Mutating a nanobody against a DUF6527 family protein

The target was a DUF6527 family protein from Bacteroidota, possibly a single domain of it.

Target sequence: MMKFKHVFMTEIPQDPEQGILYVSIQYKVVVHLCACGCKNKVVTRLSPKDWELTFDGNGITLYPSIGNWNFKCQSHYWVKNNSIIDINDKPKVEKRKKKNFFSFFKLF

Starting nanobody, numbered sequentially along the chain: QVQLVESGGGVVQAGGSLRLSCAASGSIPDIYISAWYRQAPGNVRRLVAAINSGDGITNYEDSVRGRFTISRDNAENTVSLQMNSLKPEDTAIYYCNVLYGGPGGRPLQDSWGQGTQVTVSS

This is the structural model for those sequences.
Amino acid sequence: MMKFKHVFMTEIPQDPEQGILYVSIQYKVVVHLCACGCKNKVVTRLSPKDWELTFDGNGITLYPSIGNWNFKCQSHYWVKNNSIIDINDKPKVEKRKKKNFFSFFKLF
Amino acid sequence: QVQLVESGGGVVQAGGSLRLSCAASGSIPDIYISAWYRQAPGNVRRLVAAINSGDGITNYEDSVRGRFTISRDNAENTVSLQMNSLKPEDTAIYYCNVLYGGPGGRPLQDSWGQGTQVTVSS
């Protein structure tokens, strides 16, 4: 699990540094270099139909995951509180007694 | 891939004006931001001006503010840069850039023109 830093800025960075999430509220985008290290620029548009940004005072969360299917690396990951979580590197999940299946119908 | 073509560059004396235009070959879906960048010899490419297609908000590099005006013509599907009171330090290759696409939860794509030379002589 890899952790980025974040910067709030007004412009869109032309030459972003690896390991930094650049948040532009003015242009409603978050920019970073792909987490896999390929140095491709990833631009996520912030909108109700694209990505939602949550900032809790400490870190940036983007929803949903980011799929870079245009890149040779085909990387696919979550950004949660500045941490990069690769979809293929799933965290260990303790099986809850499943809790109730009805709670699965909470709308997303 | 969308291709962009700049026009309007050339040689002009200090104090003069030029208008750059950028047109796409074909339709560009869901344009988000249109921008002009420039690259002087020996330097990195830098943002000059940008315009958001949704709300029309513009942004300018400090050295051109008040002299340059970016605009977008939706009917012609072009973006333009009006450059007034040109100075020798404005000499550079000017590049058109658009950010576009994105529906369906995909990152935006960008496209670049091949550039047009602007030379301001004293």

Nothing here rests on measurement: every structure and every effect on binding is a prediction.

We began with N59R + G102P, which was predicted to tighten the nanobody's grip. In CDR2, Asn59 had hydrogen-bonded to the target's Tyr27, whereas the longer arginine lay against both Gln26 and Tyr27. In CDR3, Pro102 made no lasting contact, but the binder's Gly101 gained a backbone hydrogen bond to the target's Arg45, and Gly104 and Gly105 did the same with its Asp50. Proline may have steadied this glycine-rich loop, though neither mutation was tried alone. The pair became the parent, the best design so far.

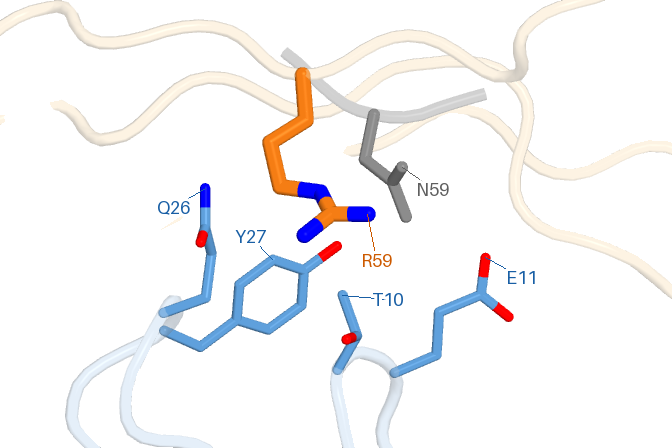
N59R, with the old side chain in gray, the new one in orange, and target residues Thr10, Glu11, Gln26 and Tyr27 in blue. These views use one predicted model apiece and draw its polar contacts as dashes; only those that persist from model to model count as bonds in the text.

Next came G105N, and the predicted call was better. Glycine had offered the target's Asp50 only a backbone hydrogen bond. Asparagine kept it, added another to the backbone of Asp50, and nestled against the target's Asp50, Trp51 and Pro64. A small polar side chain apparently suited this spot, outweighing two lost framework contacts, and it was carried forward.

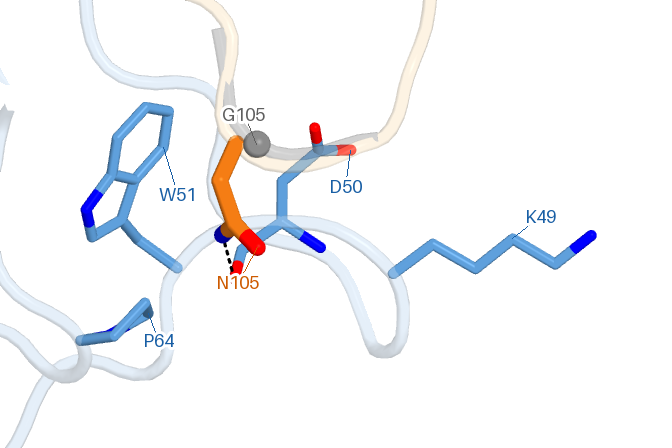
G105N beside the target's Lys49, Asp50, Trp51 and Pro64.

The reversion R59N was modelled as about as effective a binder as the parent. Arg59 had by now formed a salt bridge with the target's Glu11. Asparagine lost this but still hydrogen-bonded to Gln26 and touched Tyr27, suggesting that the charge pair was worth little. The parent kept its arginine.

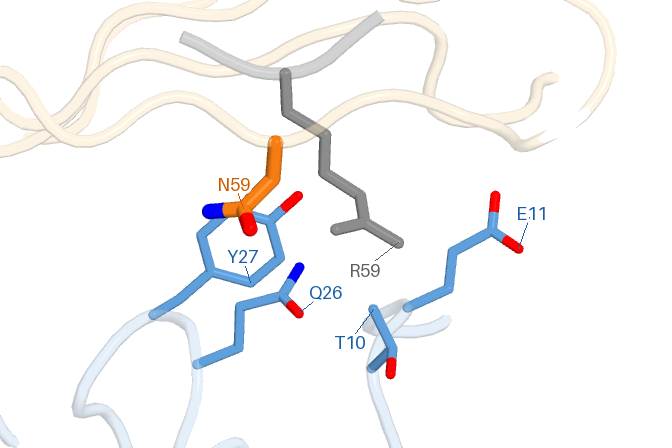
R59N near the target's Glu11, Gln26 and Tyr27.

Given R106L + L108H, the nanobody was expected to bind far worse, and no reliable complex emerged. In the parent's CDR3, Arg106 only grazed the target, while Leu108 paired backbone to backbone with the target's Val43 and rested on Val43 and Arg45. A polar histidine at that nonpolar contact is the likelier culprit, but the two effects were not separated.

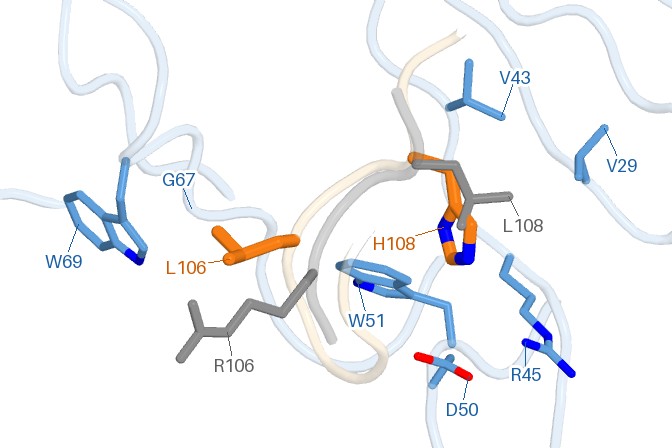
R106L + L108H laid onto the parent's pose, with target residues including Val43, Arg45, Asp50 and Trp51.

For L99I, also in CDR3, we would expect weaker binding than the parent's. Isoleucine made fuller contact with the target's Ile12 than leucine had, and two framework contacts returned, but the binder's Gly104 lost its backbone hydrogen bond with the target's Lys49. Branching close to the backbone may have shifted the loop. Leu99 stayed.

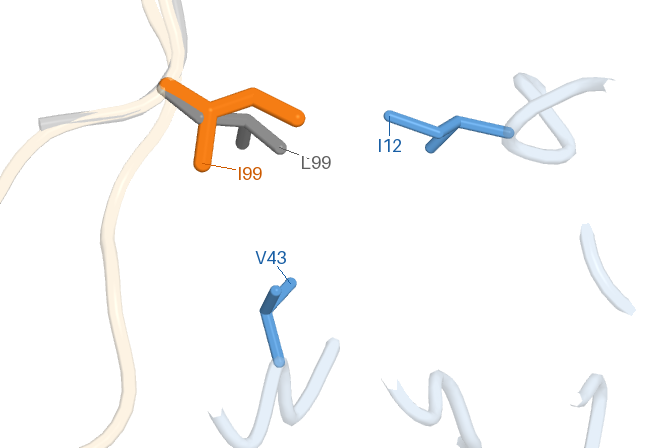
L99I near the target's Ile12 and Val43, with the old binder laid onto the new pose.

Once I33V + R59Y was made, the modelled grip loosened. Valine, in CDR1, still met the target's Tyr27, though with one carbon fewer. Tyr59 leaned on the target's Thr10 and Gln26, giving up arginine's polar bonds and its contact with Tyr27. The binder's Asp55 gained a salt bridge to the target's Lys28, but the bond from Gly104 to Lys49 vanished again. Poorer coverage of Tyr27 is one possible reason, and neither mutation was kept.

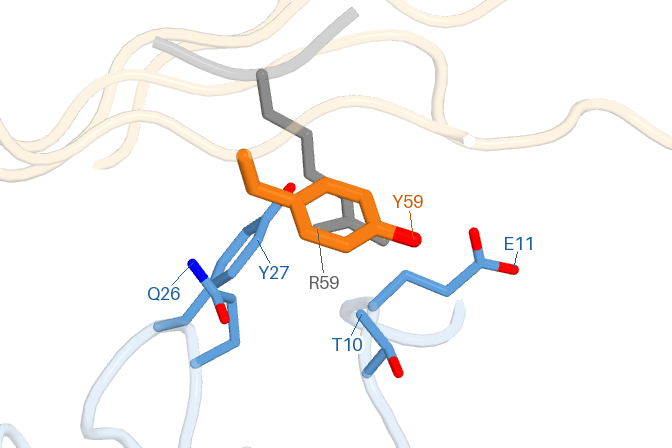
R59Y among the target's Thr10, Glu11, Gln26 and Tyr27.

On I33D, the computed verdict was far worse, with no trustworthy placement on the target. Isoleucine had pressed against the ring of the target's Tyr27. Aspartate offers little nonpolar surface and is costly to strip of water, which probably made it a poor neighbor for that ring.

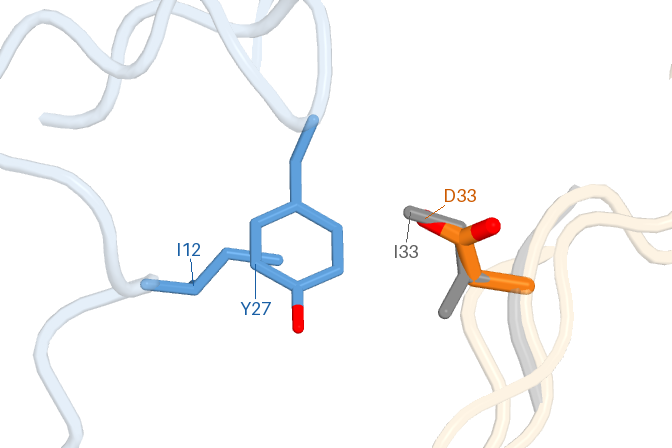
I33D laid onto the parent's pose, beside the target's Ile12 and Tyr27.

As a variant of the parent, N52F was predicted to be a stronger binder. Asn52, in CDR2, had no consistent partner, whereas phenylalanine reached the target's Tyr27. The framework's Leu47 also regained contact with the target's Glu11. Setting one aromatic ring against another plausibly buried more nonpolar surface, and this design became the parent.

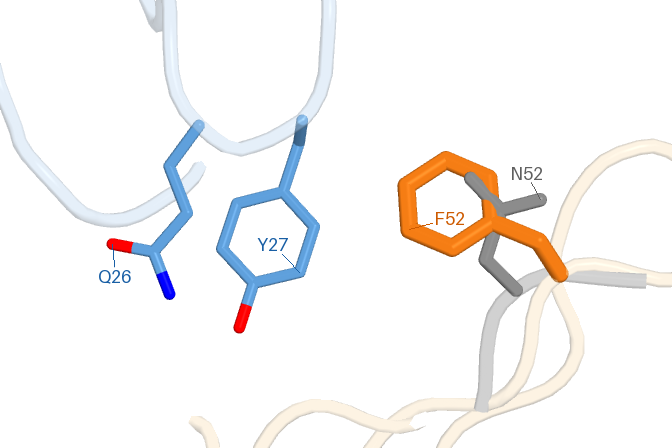
N52F next to the target's Gln26 and Tyr27.

With R59N + P107L, the nanobody would likely bind far worse, and the modelling found no convincing pose. The parent's Arg59 had lain on the target's Gln26 and Tyr27, and Pro107, in CDR3, on its Val42 and Trp51. Since R59N had been tolerated earlier, suspicion fell on the loss of proline.

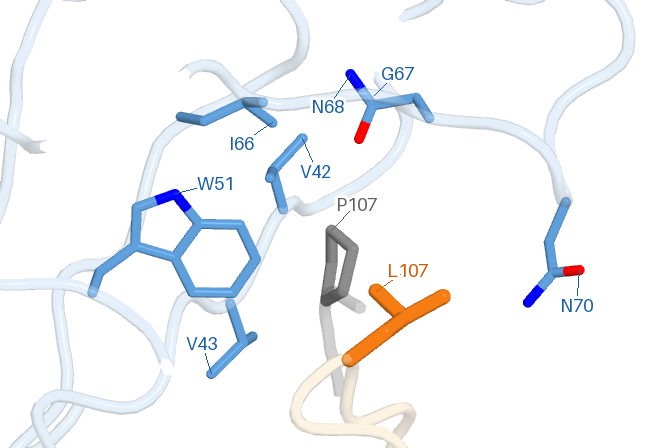
P107L laid onto the parent's pose, with target residues including Val42, Trp51 and Ile66.

For P107L alone, expected binding was again far weaker than the parent's, and again the pose was uncertain. So this mutation sufficed to do the damage. Leucine is hydrophobic too, so what mattered was probably proline's compact ring, which fitted against the target's Val42 and Trp51 while restraining the binder's backbone.

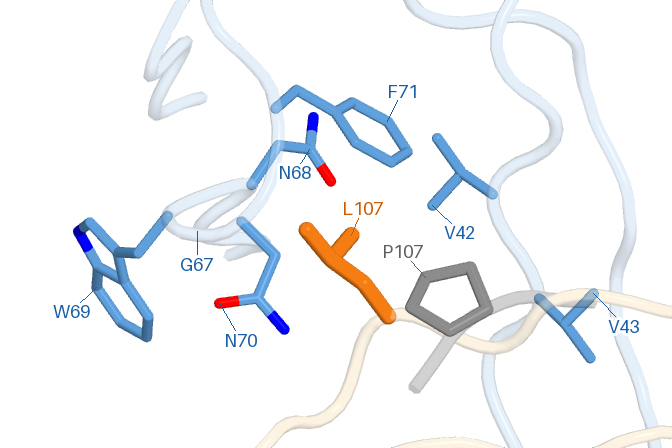
P107L with the target's Val42, Val43 and the stretch from Gly67 to Phe71.

The step to Q109F left the predicted grip about as tight as the parent's. Glutamine, in CDR3, had only brushed the target's Asn70. Phenylalanine settled against it, while the framework's Tyr37 lost touch with the target's Gln14. A ring beside a polar loop residue seemed to buy little, and the parent stood.

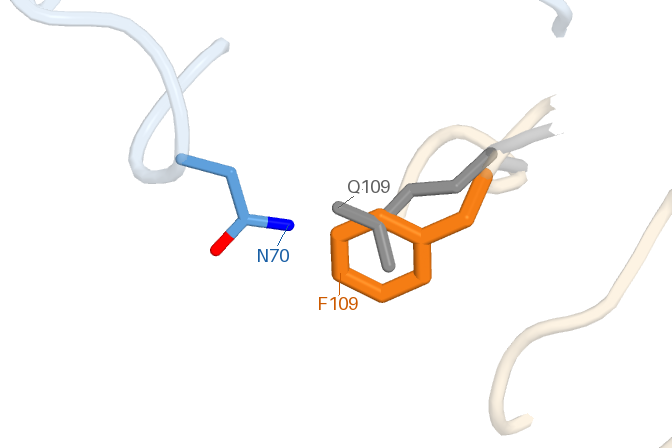
Q109F beside the target's Asn70.

Then came I33L + D110E, where the predicted call was better. Leucine sat on the target's Tyr27 as isoleucine had, and glutamate preserved the CDR3 salt bridge to the target's Lys41. The binder's Leu47 left Glu11. These contacts do not explain the gain, nor can we credit either mutation alone. Both were carried forward.

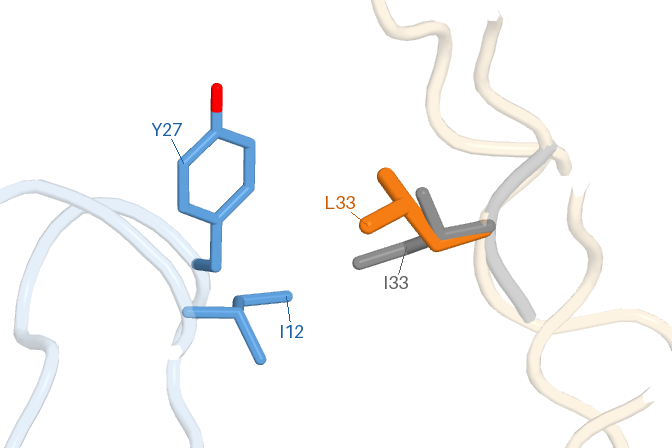
I33L beside the target's Ile12 and Tyr27.

Set against this new parent, L108F + E110I was modelled as a far weaker binder. Phe108 retained leucine's contacts and also reached the target's Val29. Ile110 touched the target's Lys41 but could not pair with its charge, and the binder's Tyr32 lost a hydrogen bond to the backbone of the target's Lys28. The missing salt bridge, crowding by the larger ring, or both could be responsible.

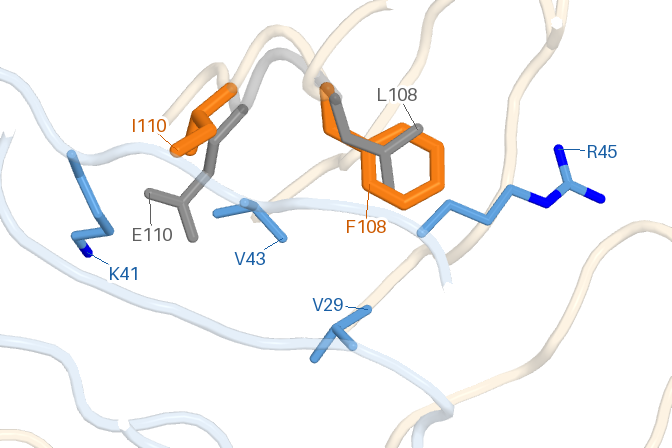
L108F + E110I with the target's Val29, Lys41, Val43 and Arg45.

If given Y32L, the nanobody was likely to bind far worse. Tyr32, in CDR1, had hydrogen-bonded to the backbone of the target's Tyr27 and Lys28 while lying against its Arg45. Leucine kept only the Arg45 contact, pointing to the value of the tyrosine hydroxyl and the ring that positioned it.

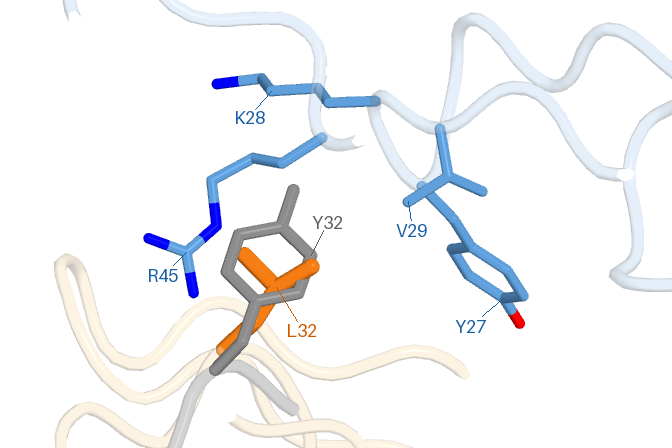
Y32L near the target's Tyr27, Lys28, Val29 and Arg45.

For Y32I, we would likewise expect far weaker binding than the parent's. Isoleucine also touched the target's Arg45 and lost the hydrogen bonds. A differently shaped aliphatic side chain was evidently no substitute, and Tyr32 stayed.

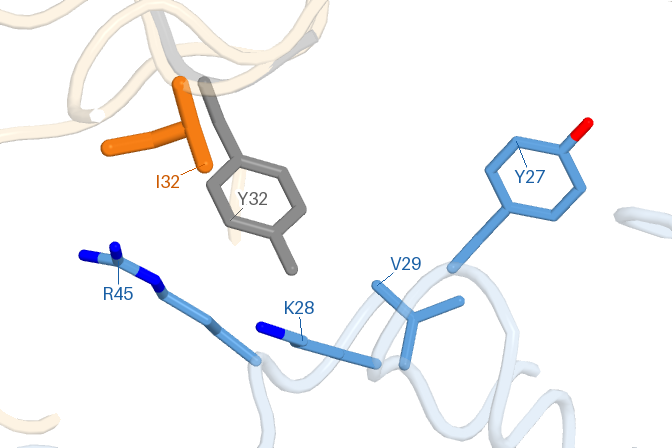
Y32I near the target's Tyr27, Lys28, Val29 and Arg45.

Once P107L + E110F was made, the computed grip was far looser than the parent's. Leu107 added the target's Thr44, Ile66 and Asn68 to proline's partners, and Phe110 exchanged the salt bridge for packing on the target's Ile12, Lys41 and Val43. The binder's Leu99 and Arg106 gained contacts too. Yet Gly101, Gly104 and Asn105 lost their backbone hydrogen bonds to the target's Arg45 and Asp50. Extra packing apparently could not make up for the lost polar bonds, although blame cannot be divided between the mutations.

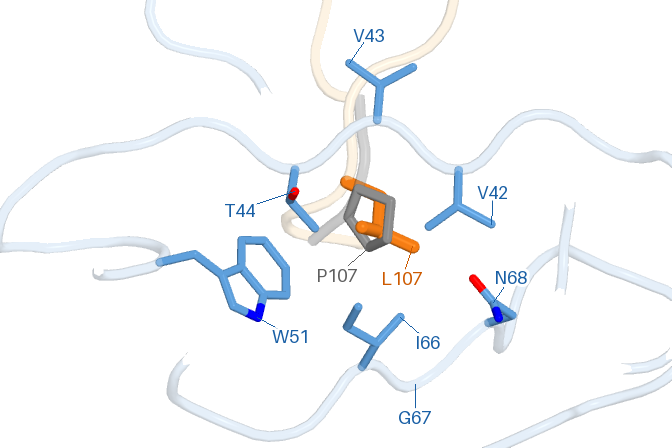
P107L among target residues including Val42, Thr44, Trp51, Ile66 and Asn68.

The best design overall therefore carried I33L + N52F + N59R + G102P + G105N + D110E. It was predicted to bind far better than the starting nanobody, with a confidently modelled interface.

Final sequence: QVQLVESGGGVVQAGGSLRLSCAASGSIPDIYLSAWYRQAPGNVRRLVAAIFSGDGITRYEDSVRGRFTISRDNAENTVSLQMNSLKPEDTAIYYCNVLYGPPGNRPLQESWGQGTQVTVSS

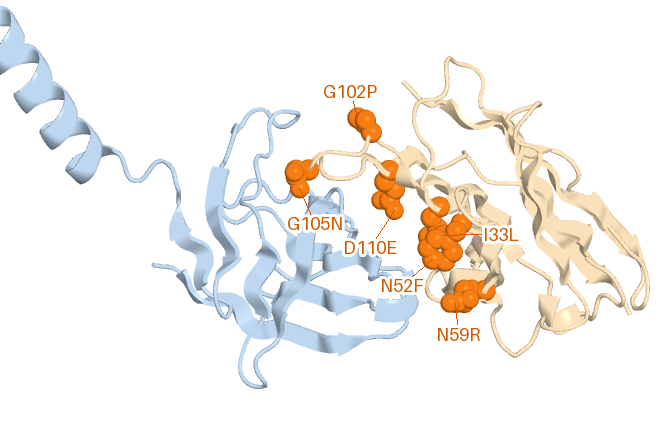
The final complex, with the target in pale blue, the nanobody in pale orange, and side chains that differ from the start as orange spheres.

So what did this target want? Around its Tyr27, the predictions favored tyrosine at binder position 32 to hydrogen-bond to the target backbone, a nonpolar leucine or isoleucine at 33, and phenylalanine at 52. Position 59 accepted arginine or asparagine.

In CDR3, they favored a loop whose backbone could bond to the target's Arg45, Lys49 and Asp50, with asparagine at 105 reaching Asp50, Trp51 and Pro64. They also favored proline at 107 against Val42 and Trp51, leucine at 108 along Val43, and an acidic residue at 110 facing Lys41, though the evidence for 108 and 110 came only from paired mutations.

The predictions argued against aliphatic replacements for Tyr32, aspartate at 33, isoleucine at 99 and leucine at 107. More broadly, added hydrophobic contact was favored beside the target's Tyr27, but not in variants that gave up hydrogen bonds or the Lys41 salt bridge along the way.